# Side-chain choices in a minibinder against a mitochondrial methylase

An arginine stood out at this site on mitochondrial 2-methoxy-6-polyprenyl-1,4-benzoquinol methylase, its charge set beside a nonpolar patch of methionine, phenylalanine and leucine. A 63-residue minibinder met the site with its third and fourth helices. All structures were computed, and every gain, loss or neutral result was an estimate rather than a measurement.

Target sequence: MLLKNLRPANDYDRFATETLEPWDLLFISRIRQLARGMTPGVIADIGTATGVVPVRLATDPAMRGWRYVGIDLDPAMLDEGRPRIHELDLDDTIEMRVGDALALPFDDGTLTMAVGRATLHHLPDKALSLTEMYRVLEPGGIALVHDMRRDAPQHLLDRFTEMRAAADYPPTHVEEKITLDEAHALVAEAGLAEVASIYSPSAGLGALGFEILLKKPALA

Starting binder: SLLEEIKSVPNDKEEVKKLLEKIIEALKAQGNKKKAISIQMLLEQLDGDPVETIKYVTEQILK

Here is the predicted structure of the unmutated complex.
Amino acid sequence: MLLKNLRPANDYDRFATETLEPWDLLFISRIRQLARGMTPGVIADIGTATGVVPVRLATDPAMRGWRYVGIDLDPAMLDEGRPRIHELDLDDTIEMRVGDALALPFDDGTLTMAVGRATLHHLPDKALSLTEMYRVLEPGGIALVHDMRRDAPQHLLDRFTEMRAAADYPPTHVEEKITLDEAHALVAEAGLAEVASIYSPSAGLGALGFEILLKKPALA
Amino acid sequence: SLLEEIKSVPNDKEEVKKLLEKIIEALKAQGNKKKAISIQMLLEQLDGDPVETIKYVTEQILK
């Protein structure tokens, strides 16, 4: 992933941990739900930046036994997150690894989950990234992608923009996002239509986003 | 405390909605504009997400 965030890593980490954007927390809640009933293994967070998602999961009692690898192309982002991981005594639970979403640094079939929020729209070859997330999953493993829709209802986009401005958040570049039709096309291009589901709520601020869920069949 | 209230609120959309409105006003009174807006965004998602999820996310914001 090319460095698209012009904010220094320490500003980004403070911003992410202080704003507590409900999207990140809803994404974490979704991971917790999907992990329920799975044998704990490794979860890779693709586009982890400063590692807020792995840290929140690792400190959650419901996620006991899980291990995390935070993946980002920008080593400065990873470096900014490492002191907090150390201070929380999570060095044995969370690894921060430089990696490319288009060539994930994992062998085939080694991860229980591969997750990524607000990362897919940045990638130059989005279908390849989905293929890579699927490749690294063990049998029965799950990949979860969430991102904002470019084709969300305009009144919701306007409301979201208003709320972000009121909180002094940077503007959202909606033109860079993916439409729901494009998400379906990407899954098909990746050859994953038979194992994928794509979902976006029909109402409420949740309709600003979509998820792609990939389920790798378990061994018979 | 507000954290204790969200932990104990009934698993009911109308009760959770009332409590989130109270939390928003308390956060505004504390000068915590960003958290108040985060709770407001969550309030506007109630019809889209399970109440259990909304309660969890609210707890995390308040911590």

Each mutant was built on the best design so far, the incumbent, and compared with it.

## Helix 4 and the opposing target helix

V57A shortened binder Val57, which lay against target Leu25 and Leu26. The mutant ranked better and became the incumbent. Ala57 kept Leu25, while new contacts appeared elsewhere, including a salt bridge from binder Lys34 to target Glu18. A smaller side chain may have let the helices settle more comfortably.

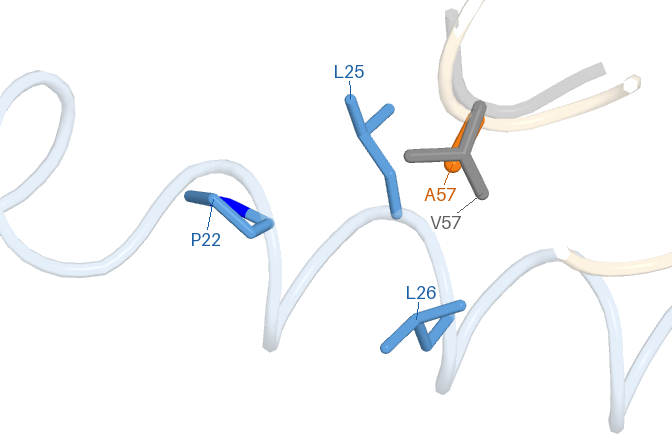
V57A near target Pro22, Leu25 and Leu26, with the old side chain gray, the new one orange and target residues blue. Throughout, dashed lines are the polar contacts of just the one model drawn; the discussion ignores those that don't recur across predictions.

E52I replaced binder Glu52, the salt-bridge partner of target Arg36. Predicted binding was essentially unchanged, and the incumbent stayed. Ile52 only grazed target Gln33, suggesting that the lost ion pair had been worth little.

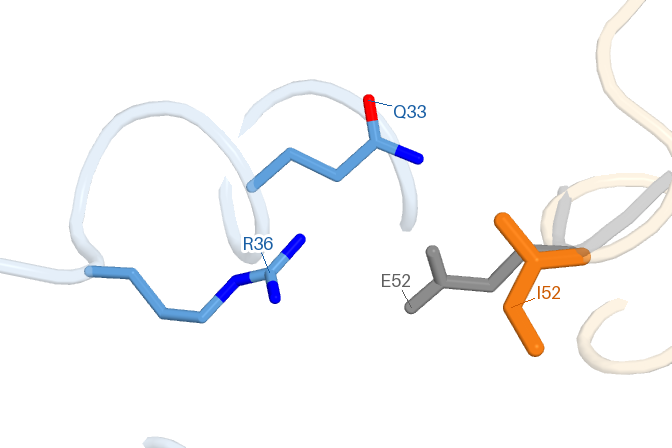
E52I beside target Gln33 and Arg36.

## Helix 3 at target Arg159

Binder Glu44 formed a salt bridge with target Arg159 and met Leu205 through both packing and a backbone hydrogen bond. Its replacement in E44S gave a far poorer predicted binder. Serine kept the Leu205 interactions and hydrogen-bonded to Arg159, but other helix 3 contacts with target Met163, Asp168 and Tyr169 disappeared. A short, neutral hydroxyl apparently could not stand in for the carboxylate.

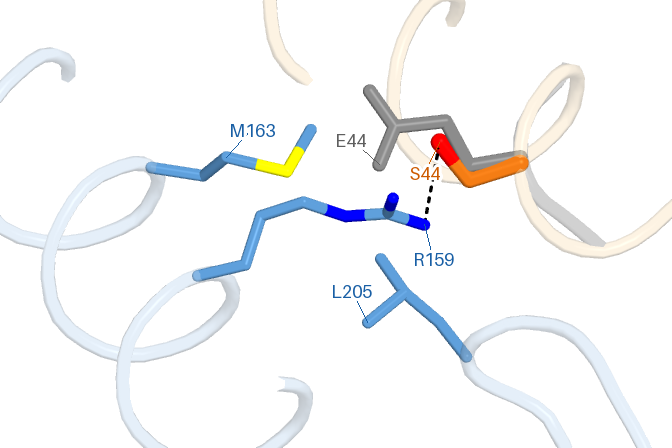
E44S with target Arg159, Met163 and Leu205.

The next mutant combined E44I at that position with S38E, where binder Ser38 had touched target Pro22. It ranked far worse, and the binder could not be placed reliably. Losing the salt bridge was a plausible cause, though a new charge beside the proline might also have contributed.

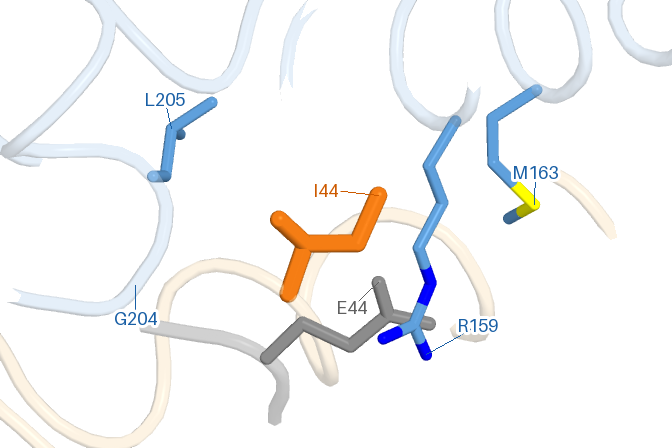
E44I near target Arg159, Met163, Gly204 and Leu205.

## Around target Leu26

I54M changed binder Ile54, which only brushed target Leu26. Predicted binding was reduced. Methionine made the same marginal contact, and the shifts elsewhere, including separation of binder Ile61 from target Glu21, offered no clear explanation.

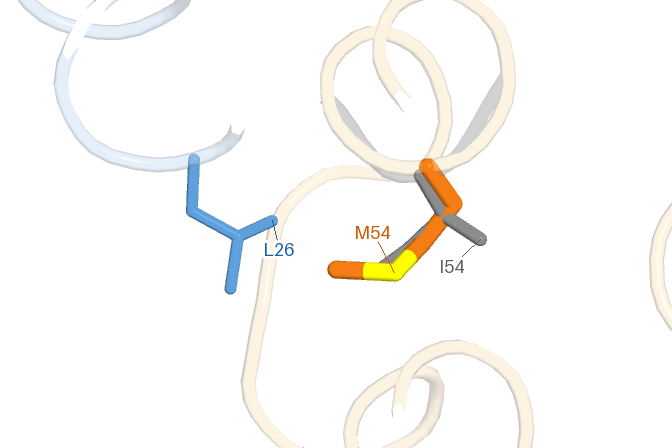
I54M next to target Leu26.

Binder Leu42 rested directly against target Leu26, and L42R exchanged it for arginine. This was predicted to destabilize the complex greatly. No dependable binding geometry emerged, but pushing a charge into a nonpolar contact was the likely problem, since a charged group pays heavily for shedding water without finding a partner.

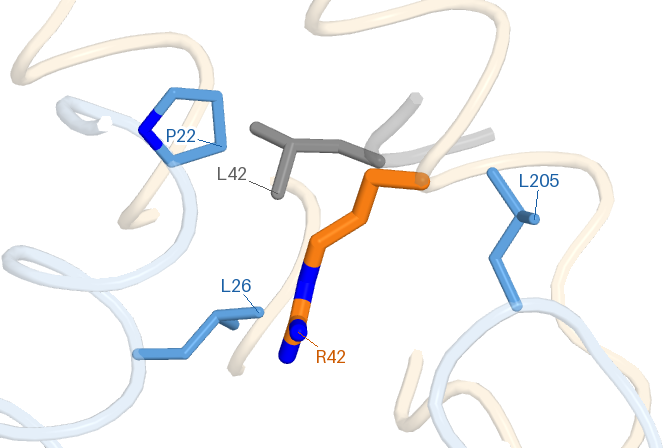
L42R overlaid on the earlier design's pose, with target Pro22, Leu26 and Leu205.

## The Met163 and Arg32 patches of the target

I37A and L62F came together. Binder Ile37 nestled against target Met163, Ala166 and Ala167, whereas Leu62 had no lasting target contact. The pair ranked worse. Ala37 scarcely reached its patch, Phe62 skimmed target Lys4, and binder Lys33 lost its hydrogen bond to the Ala166 backbone. Lost packing at position 37 seemed the likelier cause, although neither replacement was tested alone.

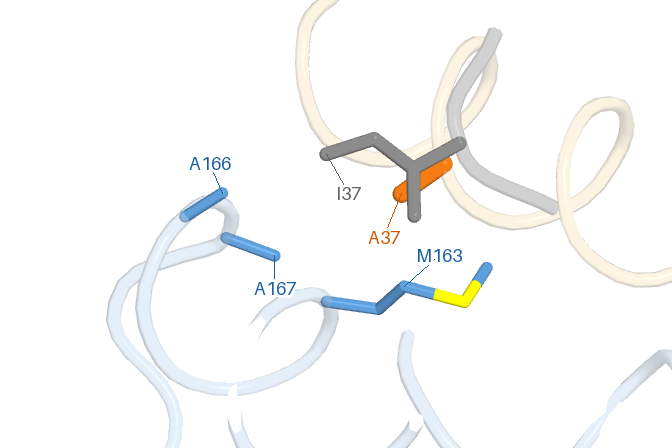
I37A facing target Met163, Ala166 and Ala167.

Y56Q removed the ring of binder Tyr56, a residue that lay across target Ile28, Ser29 and Arg32 and hydrogen-bonded to Asp60. The result was a poorer predicted binder. Glutamine still touched Ser29 and Arg32, adding a hydrogen bond to the serine, but lost Ile28 and Asp60. The broad aromatic face probably covered this surface better than a slender polar chain.

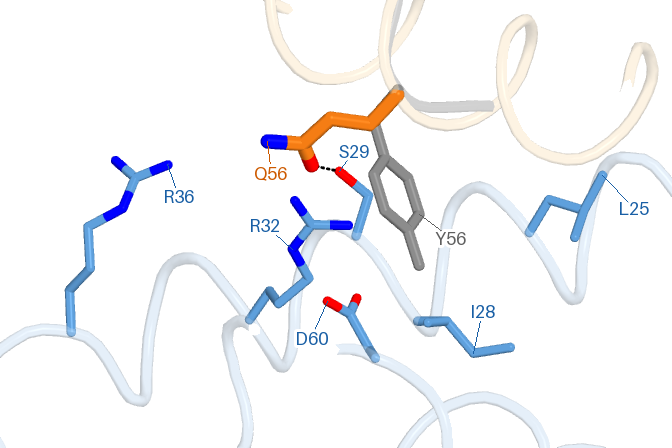
Y56Q among target Leu25, Ile28, Ser29, Arg32, Arg36 and Asp60.

## The turn between helices 3 and 4

Q45R was paired with D49T. Binder Gln45 contacted target Leu205 and Gly206, while binder Asp49 made glancing contact with Pro201 and Gly206. Predicted binding improved, and both replacements joined V57A in the incumbent. Arg45 spanned target Leu26 and Leu205, and Thr49 had no persistent partner. Arginine's long hydrocarbon stem may have helped by linking the two leucines, but removing the aspartate could also have mattered.

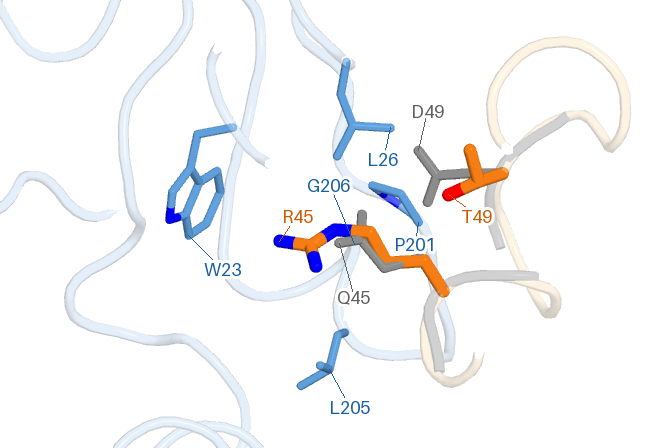
Q45R and D49T with target Trp23, Leu26, Pro201, Leu205 and Gly206.

G48I added a branched side chain at binder Gly48, which sat just within reach of target Tyr199, Pro201 and Ala203. The mutant ranked worse. Ile48 did settle against Pro201, but binder Tyr56 lost its hydrogen bond to target Asp60. Glycine allows backbone angles that isoleucine resists, so strain in the loop may have outweighed the added contact.

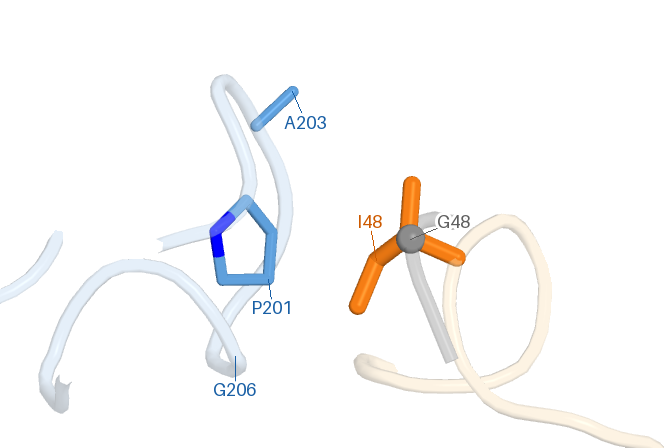
G48I beside target Pro201, Ala203 and Gly206.

## Helix 4 near target Ser29

T53A trimmed binder Thr53, which touched target Leu26 and hydrogen-bonded to Gln33. The replacement was predicted to stabilize the complex and was carried forward. Ala53 made only light contact with Leu26 and Ser29, yet binder Ser38, Tyr56 and Ala57 gained packing against target Pro22, Leu25 and Leu26, respectively. As at position 57, less bulk may have improved the fit of the surrounding residues.

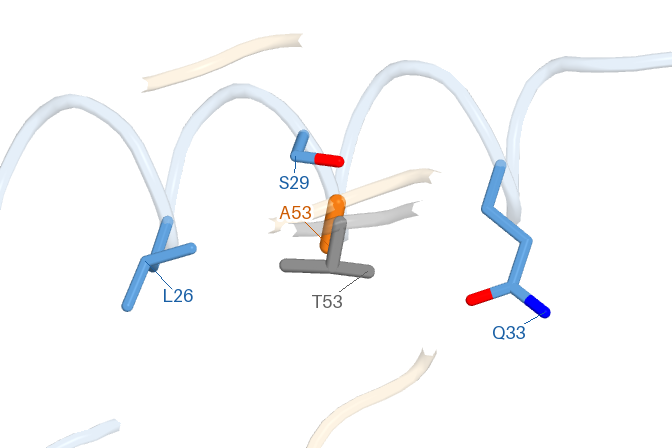
T53A opposite target Leu26, Ser29 and Gln33.

K33R and Y56F were conservative replacements made together. Binder Lys33 hydrogen-bonded to the target Ala166 backbone and paired with Asp168, while binder Tyr56 now covered Leu25, Ile28, Ser29 and Arg32. The mutant ranked about level with the incumbent and was not adopted. Arg33 reproduced both polar interactions, and Phe56 kept all the ring's partners except Leu25. Set beside Y56Q, this suggested that the ring mattered more than its hydroxyl, assuming the two replacements had not offset each other.

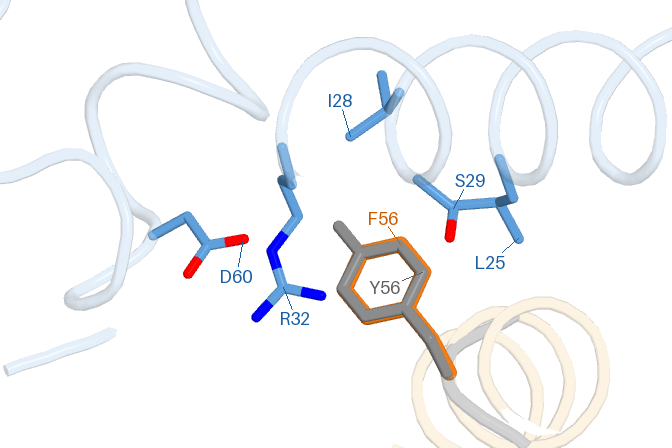
Y56F with target Leu25, Ile28, Ser29, Arg32 and Asp60.

## Helix 1 and the face of helix 3

S8A altered binder Ser8 in helix 1, which had no regular contact with the target. Predicted binding stayed about the same, so serine remained. Ala8 was likewise outside the interface, which probably explained the indifference.

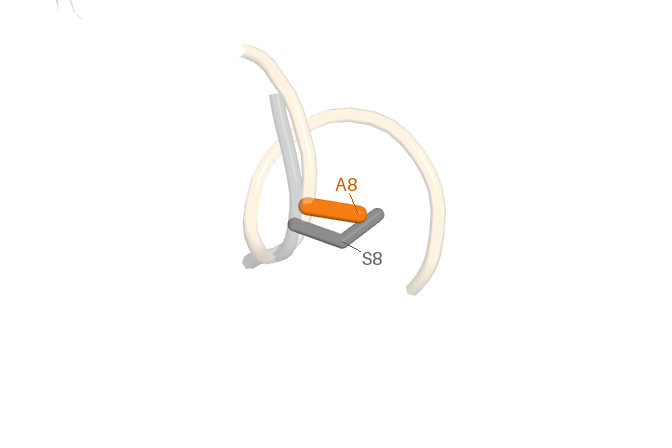
S8A, with no target residue near enough to be drawn.

S38A took the hydroxyl from binder Ser38, next to target Pro22. The ranking hardly moved, and the incumbent was retained. Alanine preserved the proline contact, so the hydroxyl appeared dispensable.

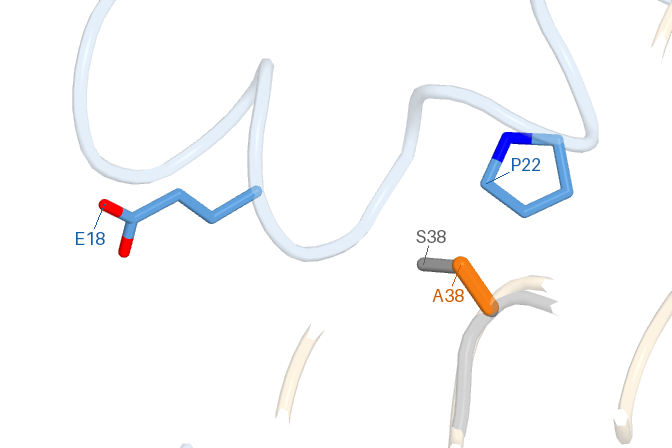
S38A near target Glu18 and Pro22.

E44Q put an amide in place of the carboxylate of binder Glu44, which still paired with target Arg159 and lay against Met163 and Leu205. Predicted binding was sharply reduced. Gln44 hydrogen-bonded to Arg159 and kept the Leu205 interactions, but both it and binder Gln40 lost Met163. Because glutamine nearly matches glutamate in size, missing charge was the simplest explanation, and one that also fitted the serine and isoleucine mutants.

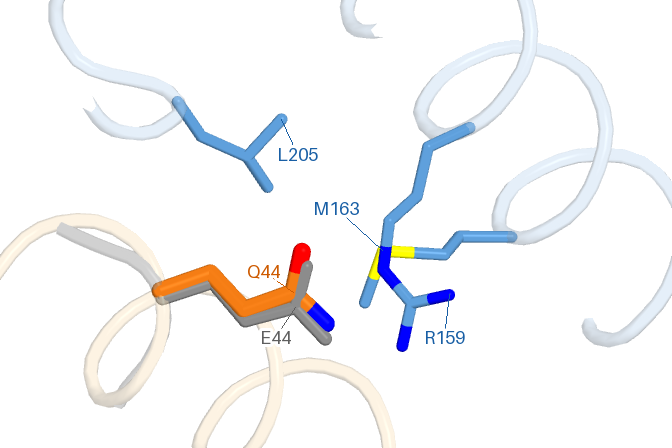
E44Q beside target Arg159, Met163 and Leu205.

## The interface as a whole

The best design carried Q45R, D49T, T53A and V57A. It ranked far better than the start, and its interface was modelled with confidence.

Final binder: SLLEEIKSVPNDKEEVKKLLEKIIEALKAQGNKKKAISIQMLLERLDGTPVEAIKYATEQILK

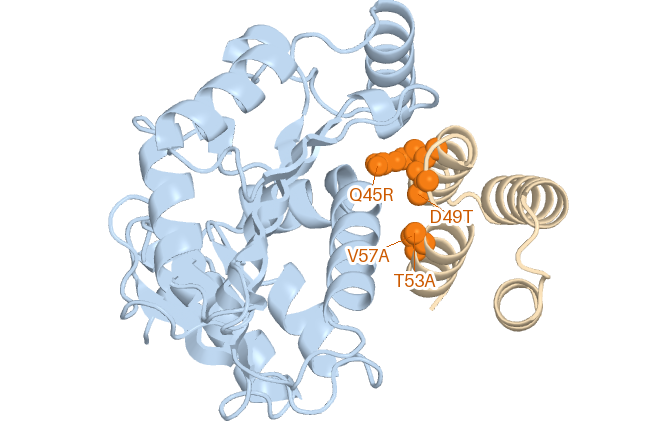
The final complex, with the target pale blue, the binder pale orange and side chains that differ from the start as orange spheres.

The predictions most clearly favored a negatively charged glutamate at binder position 44, facing target Arg159. They also favored leucine at 42 against Leu26, an aromatic ring at 56 over Ile28, Ser29 and Arg32, and probably a substantial nonpolar side chain at 37 beside Met163. Binder Met41 and Lys34, never varied, supplied further packing and a salt bridge, while either lysine or arginine at 33 reached target Asp168.

Small residues were preferred elsewhere on the binder: alanine at 53 and 57, and glycine in the loop at 48. Arginine at 45 and threonine at 49 were favored as a pair. The changes to avoid, by these predictions, were neutralizing position 44, putting arginine at 42, removing the ring at 56, adding bulk at 48 and trading Ile54 for methionine.